# An antibody Fv against a PemK/MazF toxin

The target was a type II toxin-antitoxin system PemK/MazF family toxin from Neglectibacter timonensis. Its site posed a mixed chemical problem: a helix bearing glutamates, glutamines and small side chains, flanked by loops of differing charge. A binder had to cover this surface without stranding polar groups.

Target: MIDVTIQTGDMYWCDLGAGGDSDKIRKMRPVIVVKCEQNSTLAHVVPLTGNPHKPRNLRHITIMGYGLHKPSTTLIEQVCLVEKASLNGRIGSIRGTEELEQILTCLAQYFSPDAA

Starting Fv: VH: QVQLQESGPGLVKPSETLSLTCTVSGGSISSDNVLSGWIRQPPGKGLEWIGSIDHSGKTNYNPSLKSRVTISVDTSKNQFSLKMNSMTAADTAVYYCARILLLGLSPNGKRIISWVAYWGQGTLVTVSS VL: QSALTQPPSVSGAPGQRVAISCTGSSALISSRGQVHWYQQLPRTAPKLLIYGISLRRSGVPDRFSGSQSGTSASLVITGLQPEDEADYFCQSNDRNTNALVFGTGTKVTVL

The predicted pose of the binder on its target:
């Protein structure tokens, strides 16, 4: 039996830990895997929230369905690195969807050198 | 899963108006992050963007074609259309409808990045007397 | 008025590397703009290959890669296969008008 392959676009529950007194999302949250290599124990993820509280933000793409029970909004600016072992309970996948294309494009723009 | 299908005449007489319709299945044209567009390709030549329209009816046209192009949308039918007046032999081309994804670069939407995620199969339009 | 310029053709033997350049003004290609790439097989519609500079469309082999620096972008095909023989177009947005602007196109020939 081969192990379960984690791929870009897959969604999991993940413990993101404490963020202190900040806007950083805390506790167990759904996340989208946005970069993952087979020969690494690490993955980059973007957390999702059901309660968007920030002003209108073009970095926040909302996803509905795909195993999510409610509309869930990406927090692109909170992209982070996690251990693959911390990805608990697969929710579903947006692999091959327009939403994933938009999320990945937003990440690329977010890290642009002249993002002023 | 998203599919686009052009429909309309394949032969147009000089000076007449081309009218094409695109029907979209497997995805809504009413999304804020989607533009509906038209692109053409003369035989053996490159690609030329004609124009785009969002779900609210706001249009953006290629300046070289703007005076004779109208794009419209019917969100209830998930369709959009192209009308191009005063056709000449130079307008002979394959016409593609296009589903364009966009990402706004500013809160007021003044700047965008956009790319064509899905293309129709194309319809050859010949302008001939 | 704005144009994205590509070489008219490039060629390579199977297994070789080919590179396609796409150049334009700072209104078309800059650190704020992104270049996308399309493959057009003979007698077919174009299809999205690379978006957002370097992101591969689902199902596109990793032998296709994109990059961008300054006012230039590049599509690289490594391990060239006979099925890669096609026309390739770059595309960006004019930052002043948001118009979609396509490159002049490059025919890739597999020898």
């Amino acid at each position: 039996m081969i192990d379960v392959t984690i791929q870009t676009g897959d969604m999991y529950w993940c413990d993101l830990g404490a963020g202190g007194d900040s806007d950083k999302i805390r506790k167990m949250r759904p996340v989208i895997v946005v970069k993952c290599e087979q020969n690494s124990t690490l993955a980059h993820v973007v957390p999702l929230t059901g309660n968007p509280h920030k002003p209108r933000n073009l970095r926040h793409i909302t996803i509905m369905g795909y195993g999510l029970h409610k509309p869930s909004t990406t927090l692109i600016e909170q992209v982070c690195l996690v251990e693959k072992a911390s990805l608990n309970g697969r929710i579903g996948s947006i692999r091959g969807t327009e939403e994933l294309e938009q999320i990945l494009t937003c990440l690329a723009q977010y890290f642009s050198p002249d993002a002023a | 899963q998203v599919q686009l299908q052009e429909s309309g005449p394949g032969l147009v007489k000089p000076s007449e108006t081309l009218s094409l319709t695109c029907t979209v299945s497997g995805g809504s044209i009413s999304s804020d992050n989607v533009l509906s567009g038209w692109i053409r390709q003369p035989p053996g030549k490159g690609l030329e963007w004609i124009g785009s329209i969002d779900h609210s009816g706001k249009t953006n046209y290629n300046p070289s074609l703007k005076s004779r192009v109208t794009i419209s949308v019917d969100t209830s039918k998930n369709q959009f259309s192209l009308k191009m007046n005063s056709m000449t032999a130079a307008d002979t081309a394959v016409y593609y409808c296009a589903r364009i994804l966009l990402l706004g670069l500013s809160p007021n939407g003044k700047r965008i990045i956009s790319w064509v995620a899905y293309w129709g199969q194309g319809t050859l339009v010949t302008v001939s007397s | 008025q704005s144009a994205l310029t590509q070489p008219p053709s490039v060629s390579g033997a199977p297994g070789q590397r080919v590179a396609i350049s796409c150049t334009g003004s700072s209104a078309l290609i800059s650190s704020r703009g992104q270049v996308h790439w399309y493959q057009q097989l003979p007698r077919t519609a174009p299809k999205l290959l690379i978006y957002g500079i370097s992101l591969r469309r689902s199902g596109v082999p990793d032998r296709f890669s994109g990059s961008q620096s300054g006012t230039s972008a590049s599509l690289v095909i490594t391990g060239l296969q006979p099925e890669d023989e096609a026309d390739y177009f770059c595309q960006s947005n004019d930052r002043n008008t948001n118009a979609l602007v396509f490159g002049t196109g490059t025919k890739v020939t597999v020898l």

All structures and outcomes here were computed, and no affinity was measured. Numbering runs sequentially along each chain. Each variant was built on and compared with the incumbent, the best design so far.

## CDR-H3 and CDR-L1

The first variant combined heavy N108->D and light R32->G. Heavy N108 had no stable contact, while light R32 lay against target D114. The pair was a predicted loss and yielded no reliable pose. Added negative charge or a more flexible light loop may have been responsible.

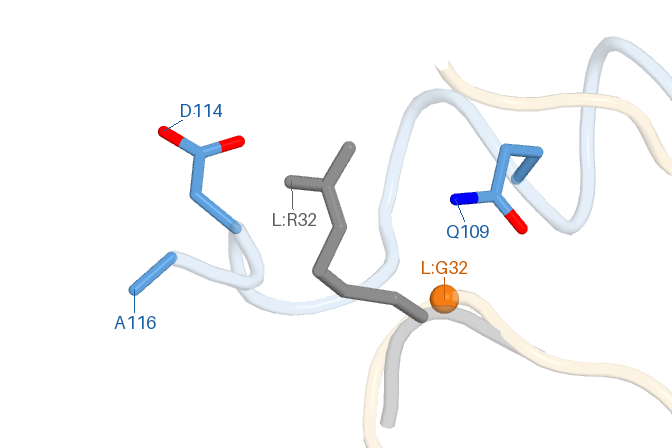
Light R32->G near target Q109 and D114, with the old side chain gray, the new one orange and target residues blue. Here and below, any dashes link polar atoms that lie close in one sampled model; some don't hold up in repeat predictions, and the text doesn't count them.

Heavy L103->D came with light S31->E. The leucine had rested on target T105 and C106, and the serine's backbone had hydrogen-bonded to target S112. The calculation disfavored this variant and could not place it confidently. Burying a carboxylate in the leucine's place was plausibly costly, though neither change was tested alone.

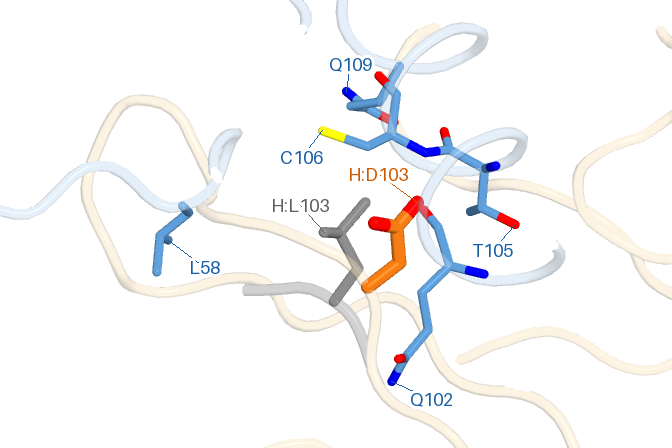
Heavy L103->D, superposed on the earlier pose, with target Q102, T105 and C106.

Heavy P107->N replaced a proline that grazed target R56 and L58. The score was essentially unchanged, and the incumbent stayed. Asparagine only brushed target R56 and N57, suggesting a peripheral position.

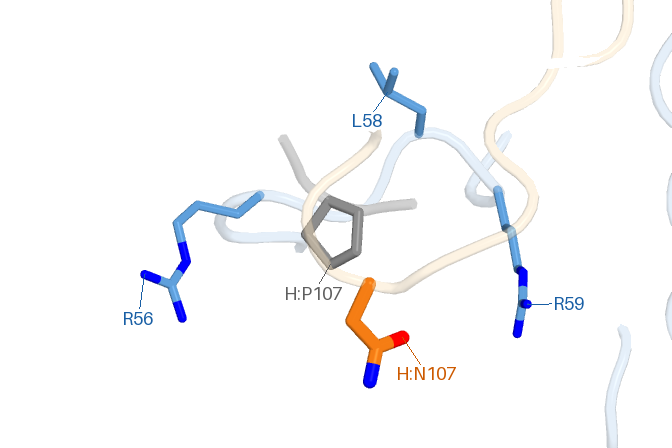
Heavy P107->N beside target R56, L58 and R59.

Heavy R99->K and A117->H altered a salt bridge to target E98 and a faint contact with target E101, respectively. The variant was inferior by the score, with no trustworthy pose. Lysine may have lacked arginine's reach and paired hydrogen bonds, or histidine may have crowded the base of the loop.

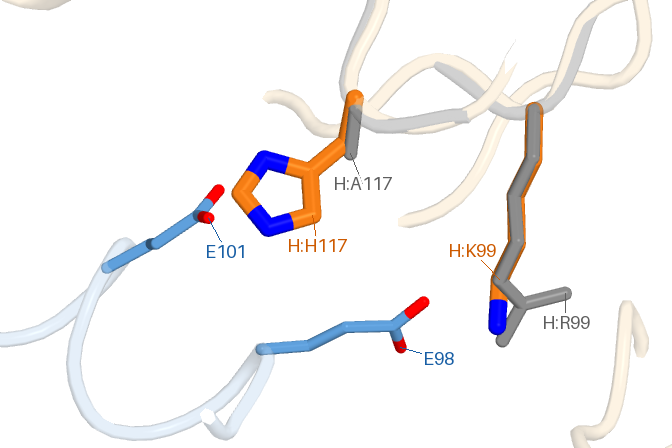
Heavy R99->K and A117->H, superposed on the earlier pose, with target E98 and E101.

## Around target Q109 and the helix

Heavy P107->E was paired with light Q34->L. The proline skimmed target R56 and L58, and the glutamine hydrogen-bonded to target Q109. This was a large predicted gain, and the variant became the incumbent. Heavy E107 made no lasting contact, while light L34 packed against target Q109 and light S31 settled against target S112. Nonpolar packing may have suited Q109 better than the old hydrogen bond, but the two changes were not separated.

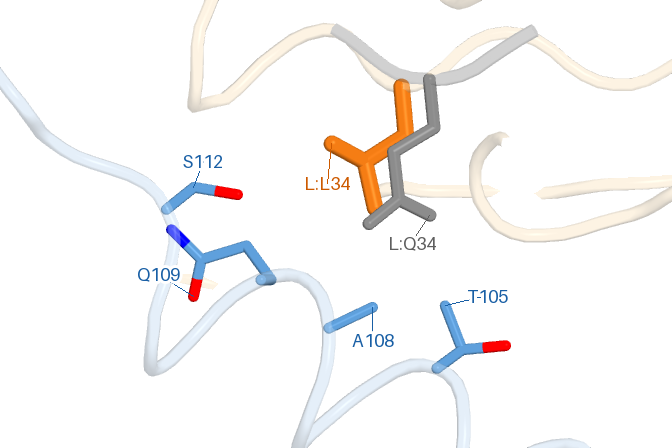
Light Q34->L with target T105, A108, Q109 and S112.

Heavy L102->F and L105->M replaced leucines that brushed target Q102 and packed on target Q109, respectively. The result was a computed tie, and neither was kept. Heavy F102 gained a backbone hydrogen bond to target Q102, which heavy L103 now also touched, but heavy M105 lost hold of target Q109. These effects may have cancelled.

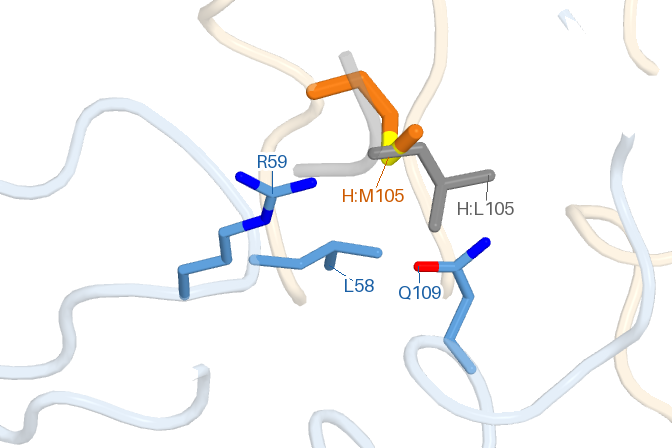
Heavy L105->M with target L58, R59 and Q109.

Heavy A117->S added a hydroxyl to a residue in marginal contact with target E101. It was predicted to boost binding and was carried forward. The serine packed against target E98 and hydrogen-bonded to it, probably helped by being a donor small enough to fit. Heavy N33 and L102 also reached target L58, although a few contacts lapsed, including heavy I113 with target Q109.

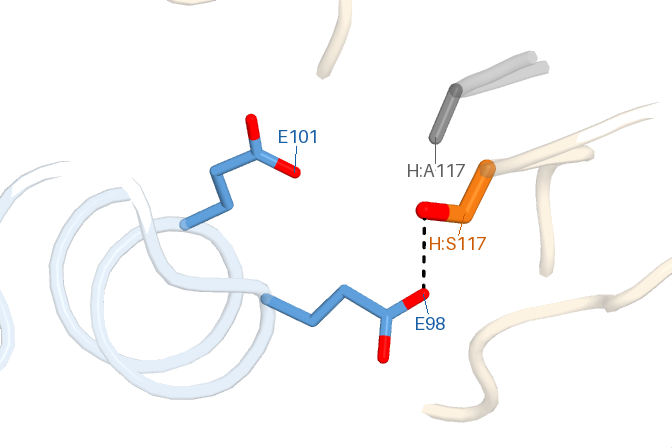
Heavy A117->S with target E98 and E101.

## The light-chain side

Light S31->T and R32->S changed a serine that grazed target Q109 and D114 and an arginine that lay against D114. The calculation was indifferent, so the incumbent remained. Threonine only skimmed target Q109 and the new serine had no stable partner, implying that the arginine's contact was dispensable at this stage.

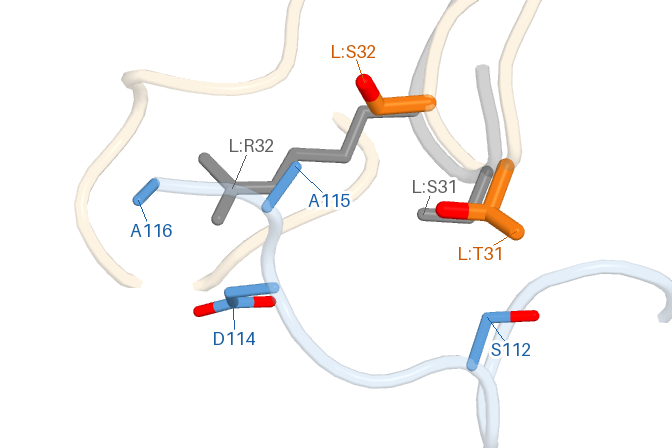
Light S31->T and R32->S near target S112, D114 and A115.

Light R32->K and Y51->K put lysines in place of residues packed on target D114 and E101, respectively. The pair was strongly disfavored by the calculation, and no dependable pose emerged. Since light R32 had just proved replaceable, losing the framework tyrosine was the likelier cause. A complementary charge may not have made up for its broad ring.

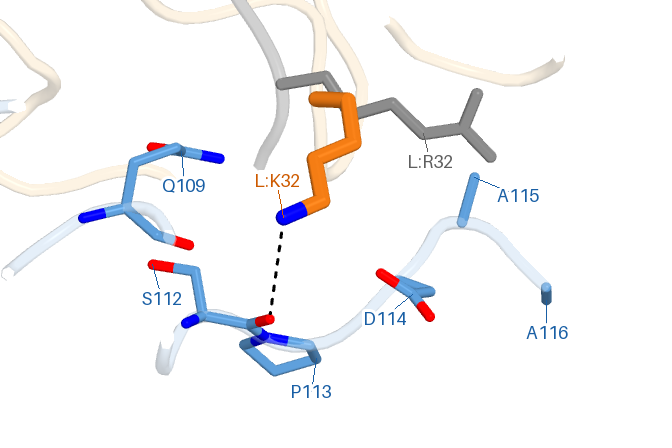
Light R32->K near target Q109, S112 and D114.

Heavy L101->V accompanied light L34->Y. The heavy leucine had covered target E98 and Q102, and the light one target Q109. This variant was predicted to diminish binding and was dropped. Valine kept both partners, while tyrosine packed on target T105 and Q109 and hydrogen-bonded to Q109 and S112. However, heavy G104 and I112 lost their contacts with target L58. The bulkier ring or shorter valine may have shifted the fit at CDR-H3's expense.

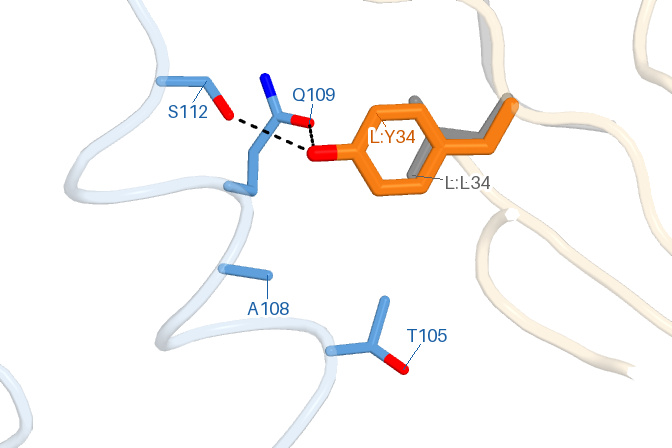
Light L34->Y with target T105, Q109 and S112.

## The CDR-H3 core and the CDR-L1 rim

Heavy R99->P and L102->S replaced the arginine bridging to target E98 and a leucine that packed on target L58 and bonded through its backbone to target Q102. A large predicted loss followed, without a credible pose. The pair removed both a charge partner and a hydrophobic contact, and proline may also have distorted the loop.

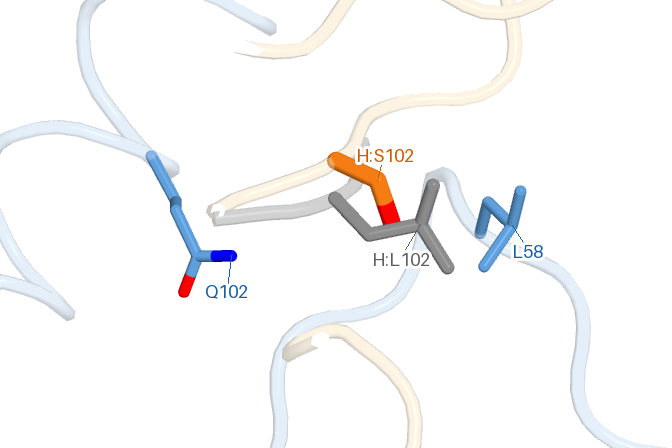
Heavy L102->S with target L58 and Q102.

Heavy L103->V and I113->T shortened a leucine touching target Q102, T105 and C106 and an isoleucine that barely reached T105. Superior by the score, this variant became the incumbent. Valine retained target Q102 and C106, and threonine remained marginal. Heavy W115 regained target E101 and light R32 formed hydrogen bonds to target Q109, while heavy L102 lost its bond to target Q102. Smaller side chains may have let the Fv reseat, though neither change could be credited alone.

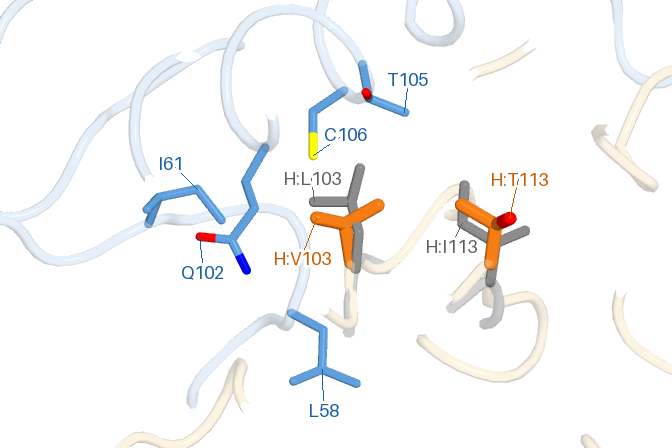
Heavy L103->V and I113->T with target Q102, T105 and C106.

Heavy R99->D and V103->T changed the partner of target E98 and the valine resting on target Q102 and C106. The variant was far inferior by the score and had no reliable pose. Aspartate probably repelled E98, and threonine's hydroxyl may have suited the valine's niche poorly.

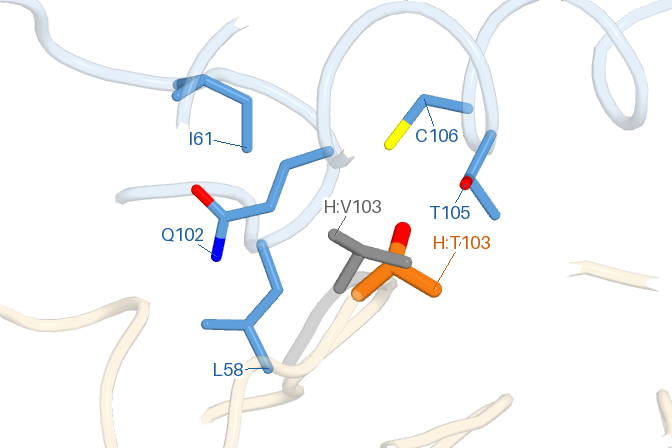
Heavy V103->T, superposed on the earlier pose, with target Q102, T105 and C106.

Light S31->V replaced a serine loosely touching target Q109, P113 and A115. The prediction was level, and the change was not kept. Valine merely brushed target Q109, S112 and P113, consistent with a tolerant rim position.

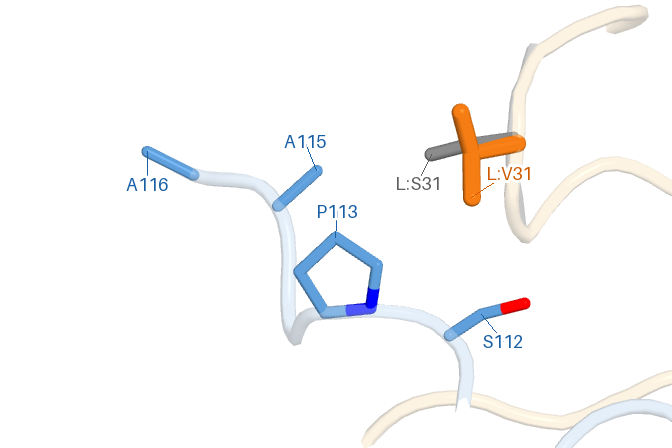
Light S31->V near target S112, P113 and A115.

## What the target wants

The best design carried heavy L103->V, P107->E, I113->T and A117->S, plus light Q34->L. It was far superior to the start by the score, with a confidently predicted interface.

Final Fv: VH: QVQLQESGPGLVKPSETLSLTCTVSGGSISSDNVLSGWIRQPPGKGLEWIGSIDHSGKTNYNPSLKSRVTISVDTSKNQFSLKMNSMTAADTAVYYCARILLVGLSENGKRITSWVSYWGQGTLVTVSS VL: QSALTQPPSVSGAPGQRVAISCTGSSALISSRGLVHWYQQLPRTAPKLLIYGISLRRSGVPDRFSGSQSGTSASLVITGLQPEDEADYFCQSNDRNTNALVFGTGTKVTVL

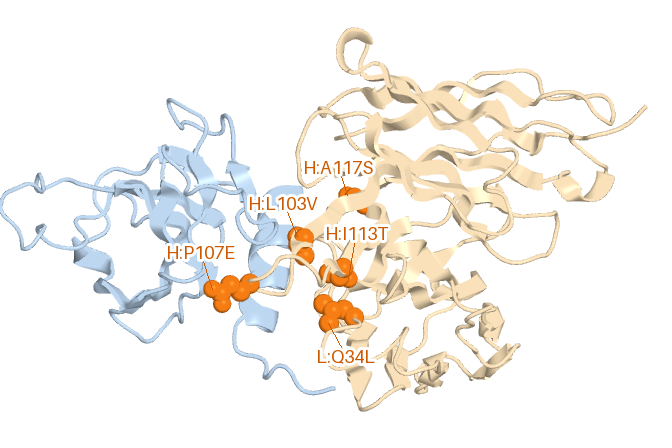
The final complex, with the target pale blue, the binder pale orange and changed side chains as orange spheres.

The predictions favored meeting target E98 with arginine at heavy 99 and a small hydrogen-bond donor at heavy 117. Target E101 was served by light Y51, light R57 and heavy W115. Along the helix, the preferred side chains were nonpolar: leucine at heavy 101, valine at heavy 103 against target Q102 and C106, and leucines at light 34 and heavy 105 against target Q109. Target L58 was held by heavy L102 and a backbone hydrogen bond from heavy G104. Light 31 and heavy 107 appeared more forgiving.

The calculation disfavored variants that replaced heavy R99, made heavy 103 polar, put lysine at light 51 or put tyrosine at light 34, although each of these came with a second change. Extra hydrogen bonds were no guarantee of a predicted gain when contacts with target L58 were lost.